Side-chain swaps in a minibinder against holo-ACP synthase

Target, holo-ACP synthase from Cellulomonadaceae: MLVRPDTERSGAPAAPIRSGTGFGSLAVGVDVVAITRFEHLCALRGADLVARVFTPHEVATCRGDTARLAARFAAKEAVAKALGSGIGQVSWREIEVRTGVAGGPGLLLTGAARDRARAAGLEDWAVSLSHDADRAVAVVIARTSASHLGGREETP

Starting binder, 66 residues: MSSDEETFKELAKYKKKIEKIALKLGTKKDRKKARKEFKQIIKENDLSPEVKKFLEELFKQAYDNN

The two are predicted to dock like this:
């Protein structure tokens, strides 16, 4: 017998399925990471943590700056908040901060993270990152893509 | 343009302001100032109920983070 597509319907309200807490077809998330605490975690866990959480591209882009890595960690957590579930069912690396076409930050979701976002109808993502001396922050906003809202069919 | 698209664009204008508020919430000295700044955003900008609700959710997430 095959595994059923639904998990548990009555447990916690899954924000991706129904973010109806007044959000409509939008979702938001913010996370703040204490940079010194993040640095201590990296020192304790070493390169294994960095490799598990960040893509090679993110590591290369940050050039060893732990405040910048902490901001990207905050972005991954903010996405999880917007989706209404913990990261647990996706890899951290499946939520990647990239340079957007305009040169500012963007988000690339892959694998299970992308599948969960698409199941929730959330395909357009905006992200903002910053940090000060002690804290890193990320804010994300997501919405249904314009193609889903339009309901139109593109055919050749 | 849909109201969701307008709401998305309006929210995007506040990303940096929410970042700054969230950073201040992590400092005990600045928590009250951050809350005051947030209340001023809600009060002084003729925001739709939807935008207010999303901004309040962002503030709550940032506040509970610290």
């Amino acid at each position: 017998m095959l595994v059923r597509p639904d998990t548990e319907r009555s447990g916690a309200p899954a924000a991706p399925i129904r973010s109806g807490t007044g959000f409509g077809s939008l979702a938001v998330g913010v996370d703040v990471v204490a940079i010194t605490r993040f640095e201590h975690l990296c020192a304790l866990r070493g390169a294994d943590l960095v490799a598990r959480v960040f893509t090679p591209h993110e590591v290369a882009t940050c050039r060893g700056d732990t405040a910048r890595l902490a901001a990207r960690f905050a972005a991954k957590e903010a996405v999880a908040k917007a989706l209404g579930s913990g990261i647990g069912q996706v890899s951290w690396r499946e939520i990647e901060v990239r340079t957007g076409v305009a040169g500012g930050p963007g988000l690339l979701l892959t694998g299970a993270a992308r599948d969960r976002a698409r199941a929730a109808g959330l395909e357009d993502w905006a992200v903002s990152l910053s940090h000060d001396a002690d804290r890193a922050v990320a804010v994300v906003i997501a919405r249904t893509s314009a193609s889903h809202l339009g309901g139109r069919e593109e055919t050749p | 343009m849909s109201s969701d698209e307008e709401t998305f664009k309006e929210l995007a204008k506040y990303k940096k302001k929410i970042e700054k508020i969230a950073l201040k919430l992590g400092t005990k000295k600045d928590r009250k100032k951050a809350r005051k700044e947030f209340k001023q955003i809600i009060k002084e900008n003729d925001l739709s109920p939807e935008v207010k609700k999303f901004l309040e959710e962002l503030f709550k997430q940032a506040y509970d983070n610290n």

The site is a largely hydrophobic strand surface of the target, including Leu26, Val28, Val30, Val137, Val139 and Ile141, bordered by polar Ser128, Ser130 and Arg135 and by a loop leading into Leu26. The binder meets it with its first and third helices. All complexes described here are computer models, and the binding outcomes drawn from them are predictions, not measurements. Each variant is built on the running best, initially the starting binder, and compared with it.

1. Swapping alanine 22 to glycine and leucine 58 to arginine gives a variant predicted to bind far worse. Binder Leu58 lies against target Val28, Gly29, Val30 and Val139, while binder Ala22 only grazes Val30, Val32 and Val137. The variant has no reliable pose, so its contacts are unknown. Arginine would bring charge into a hydrophobic patch and glycine could loosen the first helix, but the two effects cannot be separated.

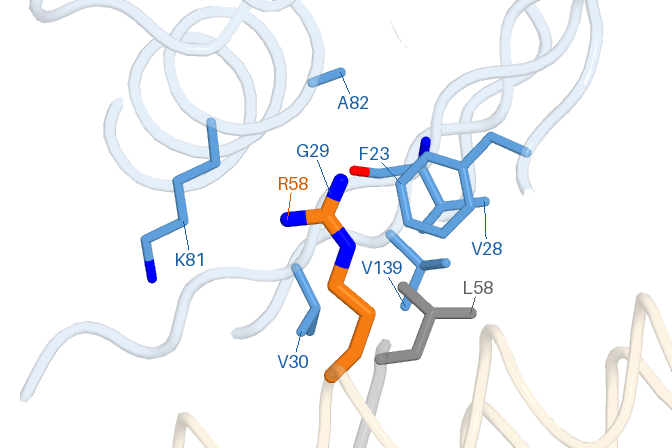
Leucine 58 to arginine, overlaid on the earlier pose near target Val28, Val30 and Val139, with the old side chain gray, the new one orange and target residues blue. Only one of the repeated predictions is pictured each time, with dashes for its possible hydrogen bonds; some don't hold up in repeat predictions, and the text doesn't count them.

2. With glutamate 19 changed to tryptophan, the binder underperforms badly in silico. Its original Glu19, in the first helix, hydrogen-bonds to target Ser128, Ser130 and the Leu129 backbone, and rests against Val137. No dependable complex emerges for the variant. A bulky, rigid ring probably suits this polar stretch less well than a flexible chain with a polar tip.

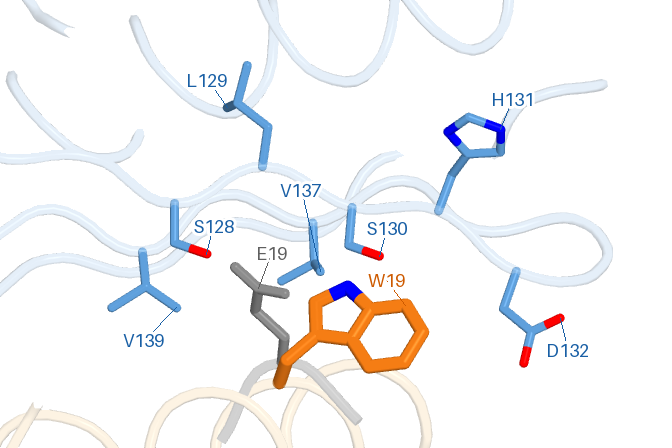
Glutamate 19 to tryptophan, with target Ser128, Leu129, Ser130 and Val137.

3. Aspartate 4 to glycine, together with asparagine 65 to leucine, is predicted to bind much worse. Near opposite ends of the binder, Asp4 hydrogen-bonds to target Ser25 and Asn65 to the backbone of target Val32. Neither replacement has a side chain capable of such a bond, and the model cannot place the variant with confidence. Either loss, or both, could be responsible.

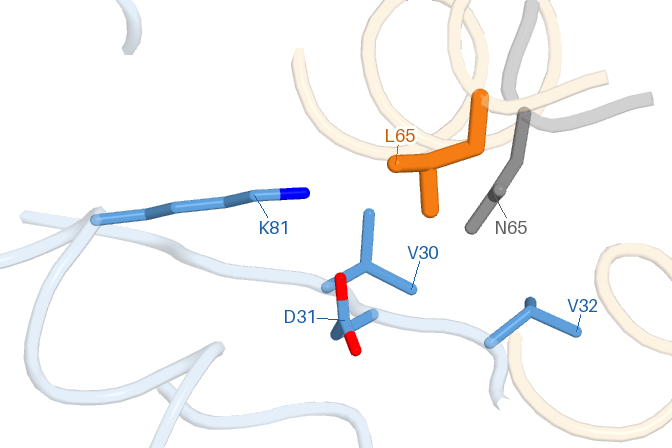
Asparagine 65 to leucine, with target Val30, Asp31, Val32 and Lys81.

4. The swap of glycine 26 to phenylalanine underperforms by a wide margin in silico. Binder Gly26, in the first helix, uses its backbone to hydrogen-bond to target Arg135, and the variant's pose is uncertain. Glycine permits close approach and backbone angles that other residues disfavor, so the added ring may crowd the site or distort the binder.

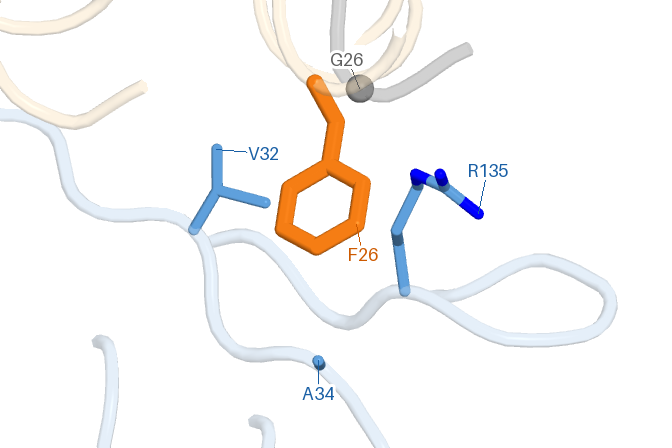
Glycine 26 to phenylalanine, with target Val32, Ala34 and Arg135.

5. A variant combining phenylalanine 8 to tryptophan and leucine 23 to glutamine is predicted to bind far worse. Binder Phe8 nestles among target Leu26, Ala126, Ile141, Ala142 and Arg143, and binder Leu23 leans on Arg135 and Val137. With no trustworthy pose to inspect, an oversized ring and a lost hydrophobic contact are both plausible causes.

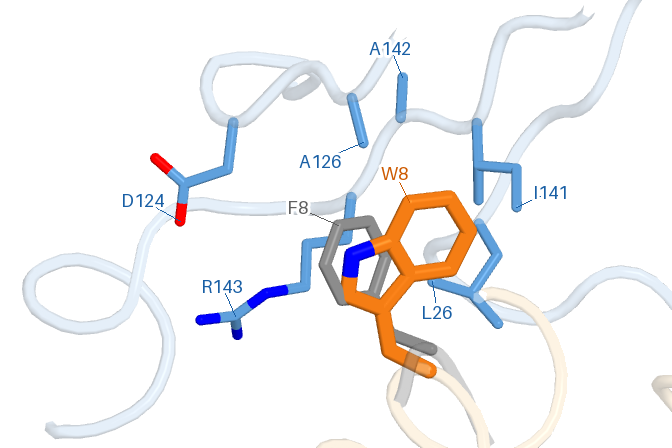
Phenylalanine 8 to tryptophan, overlaid on the earlier pose among target Leu26, Ala126, Ile141 and Arg143.

6. Lysine 53 to glutamate, paired with alanine 62 to glycine, also underperforms severely in silico. In the binder's third helix, Lys53 has no consistent target partner and Ala62 only brushes target Val30. These sparse contacts do not explain why the variant lacks a convincing pose. Charge reversal or a less stable helix might contribute.

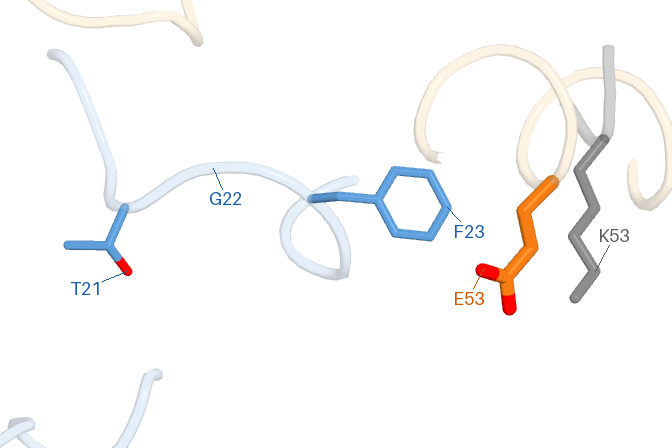
Lysine 53 to glutamate, with target Thr21, Gly22 and Phe23.

7. Changing only alanine 22 to serine leaves the binder predicted to bind much worse, without a reliable pose. Although binder Ala22 makes little contact, its target neighbors are Val30, Val32 and Val137, which may accommodate a hydroxyl poorly. Serine, like glycine, also favors helices less than alanine does. This sensitivity cautions against blaming variant 1 on arginine alone.

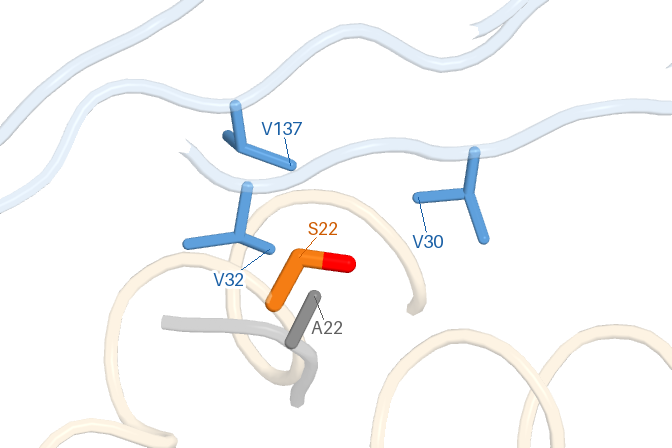
Alanine 22 to serine, overlaid on the earlier pose beside target Val30, Val32 and Val137.

8. Glutamate 19 to lysine, with leucine 58 to methionine, outperforms the running best in silico. Binder Lys19 keeps the hydrogen bond to target Ser128, gives up those to Ser130 and the Leu129 backbone, and lies along all of these residues and Val137. Binder Met58 retains target Val28 and Val30 but trades Gly29 and Val139 for Ile141. Elsewhere, binder Lys15, Ala22 and Leu23 gain contact with target Val127, Val137 and His131, respectively, while binder Ile18 draws back from Val139. The long, flexible replacements may follow the strand surface more closely, though neither can be credited alone. Both swaps are carried forward in the new running best.

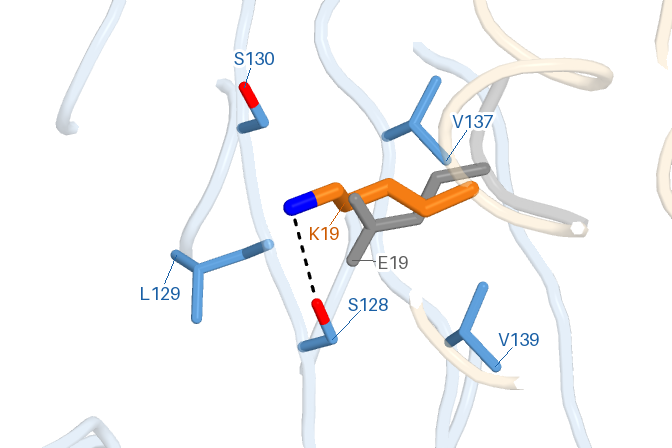
Glutamate 19 to lysine, with target Ser128, Leu129, Ser130 and Val137.

9. When isoleucine 18 to leucine accompanies lysine 53 to leucine, the variant is predicted to bind worse. Binder Ile18 lightly meets target Val30 and Val139, whereas Leu18 skims only Val30. Binder Lys53, which in the running best rests against target Phe23, gives way to a leucine that merely grazes target Ile17. Binder Lys19 gains a hydrogen bond to the Leu129 backbone, but Lys15 loses Val127. Reduced packing may outweigh the added bond, with each swap's share unresolved.

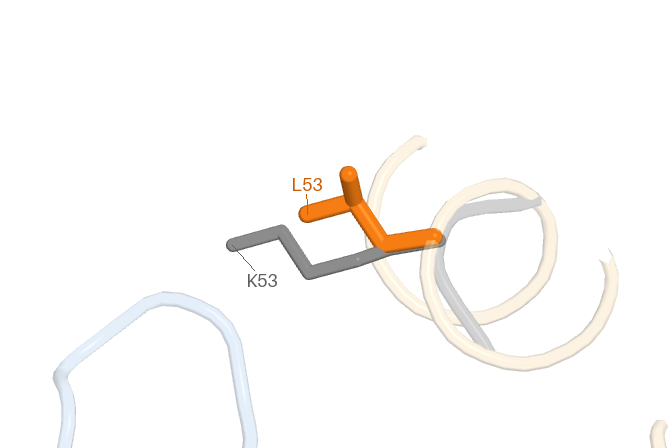
Lysine 53 to leucine, with the old binder overlaid on the new pose and no target residue near enough to draw.

10. Phenylalanine 54 to isoleucine underperforms in silico. From the third helix, binder Phe54 contacts target Phe23, Leu26 and Val28, but Ile54 no longer reaches Val28. Binder Phe8 also loses target Ala142 and Arg143, and Lys15 loses Val127, although binder Leu23 picks up Ala136. The shorter, branched side chain seems to fill this space less well than a ring, perhaps shifting the first helix too.

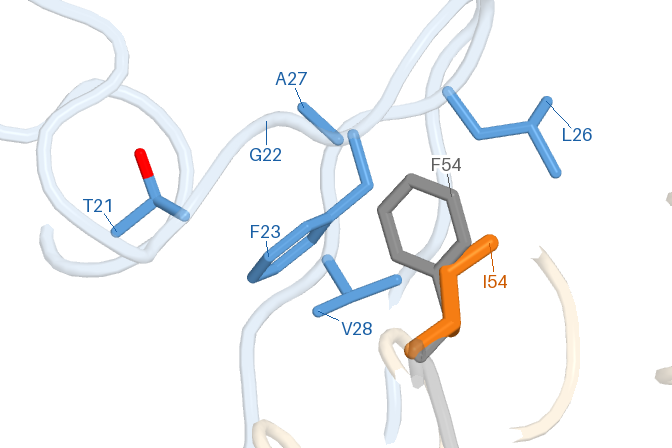
Phenylalanine 54 to isoleucine, with target Phe23, Leu26 and Val28.

11. The pairing of isoleucine 18 to tyrosine and phenylalanine 54 to methionine is predicted to bind far worse. It adds bulk where binder Ile18 just reaches target Val30 and Val139, and removes the ring facing target Phe23, Leu26 and Val28. The resulting pose is too uncertain to interpret. The outcome fits a preference for an aromatic residue at 54, but crowding at 18 could equally explain it.

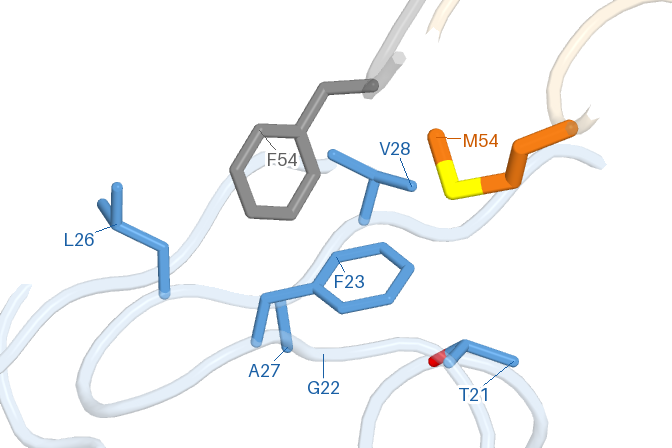
Phenylalanine 54 to methionine, overlaid on the earlier pose near target Phe23, Leu26 and Val28.

12. Replacing glycine 26 with isoleucine gives a variant that greatly underperforms in silico. As with phenylalanine, no credible pose remains to show the binder's backbone hydrogen bond to target Arg135. The shared outcome for an aromatic and a branched side chain suggests that this position needs glycine's small size or backbone freedom.

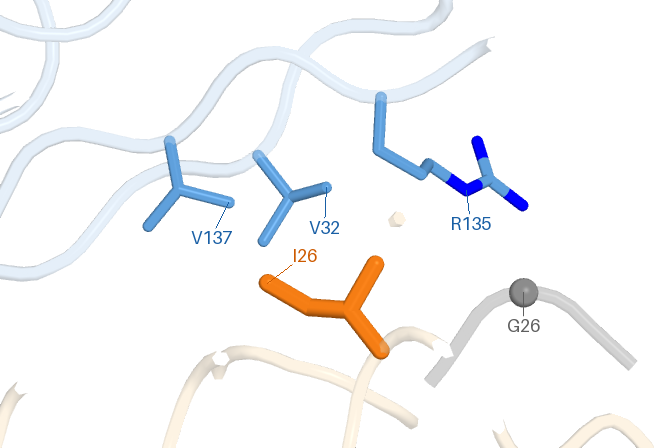
Glycine 26 to isoleucine, overlaid on the earlier pose near target Val32, Arg135 and Val137.

13. Leucine 25 to lysine is predicted to bind much worse. Binder Leu25, in the first helix, has only marginal contact with target Arg135, too little to account for the variant's unresolved pose. Repulsion from that arginine or weaker packing within the binder is possible, but neither is established.

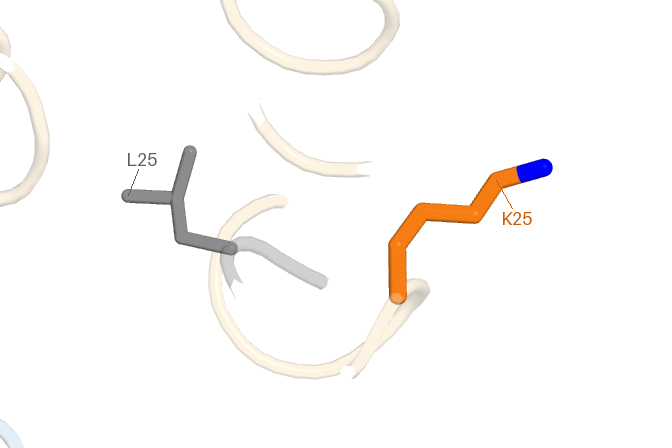
Leucine 25 to lysine, overlaid on the earlier pose, with no target residue within drawing distance.

14. With glutamate 57 changed to glutamine, the variant is predicted to bind about as well as the running best. Both binder side chains lie against target Val28, and the only contact lost is between binder Lys15 and target Val127. This third-helix position appears to contribute through its shape more than its charge. The swap is not carried forward.

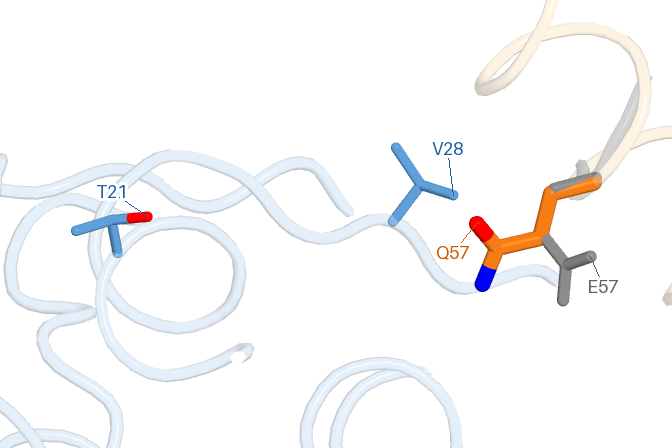
Glutamate 57 to glutamine, with target Thr21 and Val28.

15. Phenylalanine 54 to tyrosine outperforms the running best in silico. Binder Tyr54 preserves the contacts with target Phe23, Leu26 and Val28, adds Thr21, and hydrogen-bonds to the backbone of target Ser25 and Leu26. Binder Phe8 also gains target Ala126, and Glu57 gains target Phe23. Tyrosine probably suits this boundary between strand and loop because it keeps the ring's packing while offering a hydroxyl to the exposed backbone. The swap joins Lys19 and Met58 in the running best.

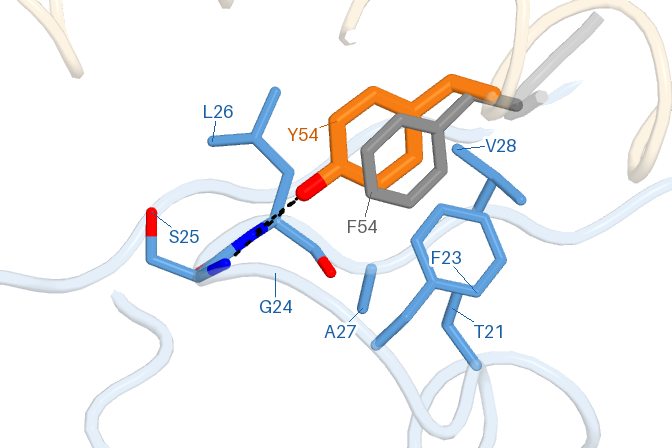
Phenylalanine 54 to tyrosine, with target Thr21, Phe23, Ser25, Leu26 and Val28.

16. Swapping phenylalanine 8 to asparagine is predicted to make the design bind far worse. Binder Phe8 sits among target Leu26, Asp124, Ala126, Ile141, Ala142 and Arg143, and the variant finds no secure pose. A small polar amide probably leaves this pocket underfilled. Since tryptophan here also fares poorly, albeit alongside another swap, a ring of phenylalanine's size may be the closest fit.

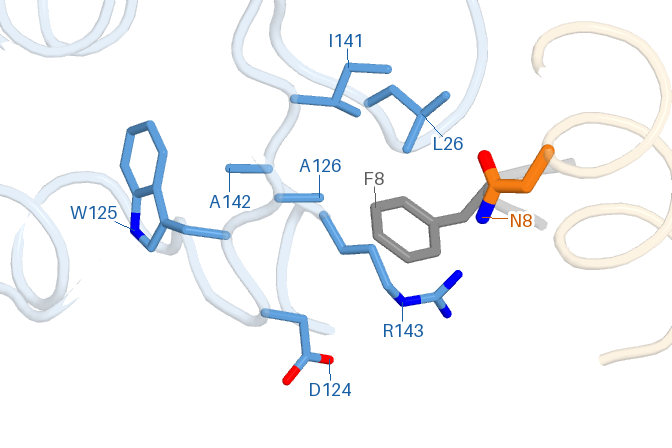
Phenylalanine 8 to asparagine, with target Leu26, Asp124, Ala126, Ile141 and Arg143.

The best design overall is variant 15, carrying glutamate 19 to lysine, phenylalanine 54 to tyrosine and leucine 58 to methionine. It is predicted to bind far better than the starting binder, with a confidently modeled interface.

Final binder: MSSDEETFKELAKYKKKIKKIALKLGTKKDRKKARKEFKQIIKENDLSPEVKKYLEEMFKQAYDNN

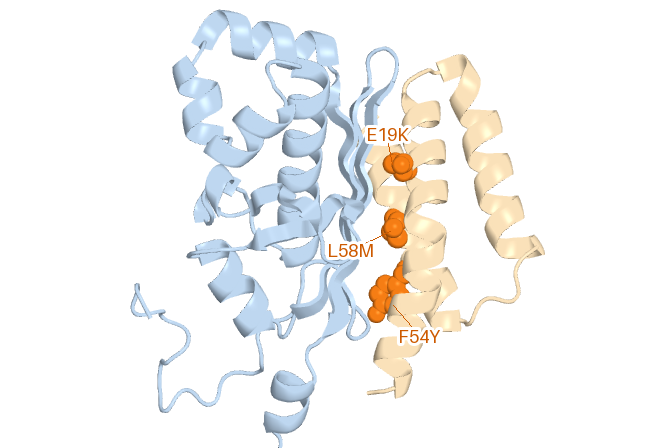
The whole final complex, with the target pale blue, the binder pale orange and the swapped side chains Lys19, Tyr54 and Met58 as orange spheres.

Against this target, the predictions favor hydrophobic packing across the strands, edged with hydrogen bonds. On the binder, they favor phenylalanine at 8 beside target Leu26 and Ile141, and tyrosine at 54, where a ring packs and a hydroxyl can reach the target backbone. They favor a flexible, polar-tipped residue at 19 near target Ser128 and a nonpolar one at 58 over Val28 and Val30, with lysine and methionine supported only as a pair. Binder Ala22, Leu25 and Gly26 are best retained despite their modest contacts, whereas position 57 accepts glutamine. Binder Asp4, Gln61 and Asn65 supply further modeled hydrogen bonds, though none is tested alone. The predictions disfavor tryptophan at 19, bulk at 26, polarity at 8 or 22, lysine at 25 and loss of the ring at 54.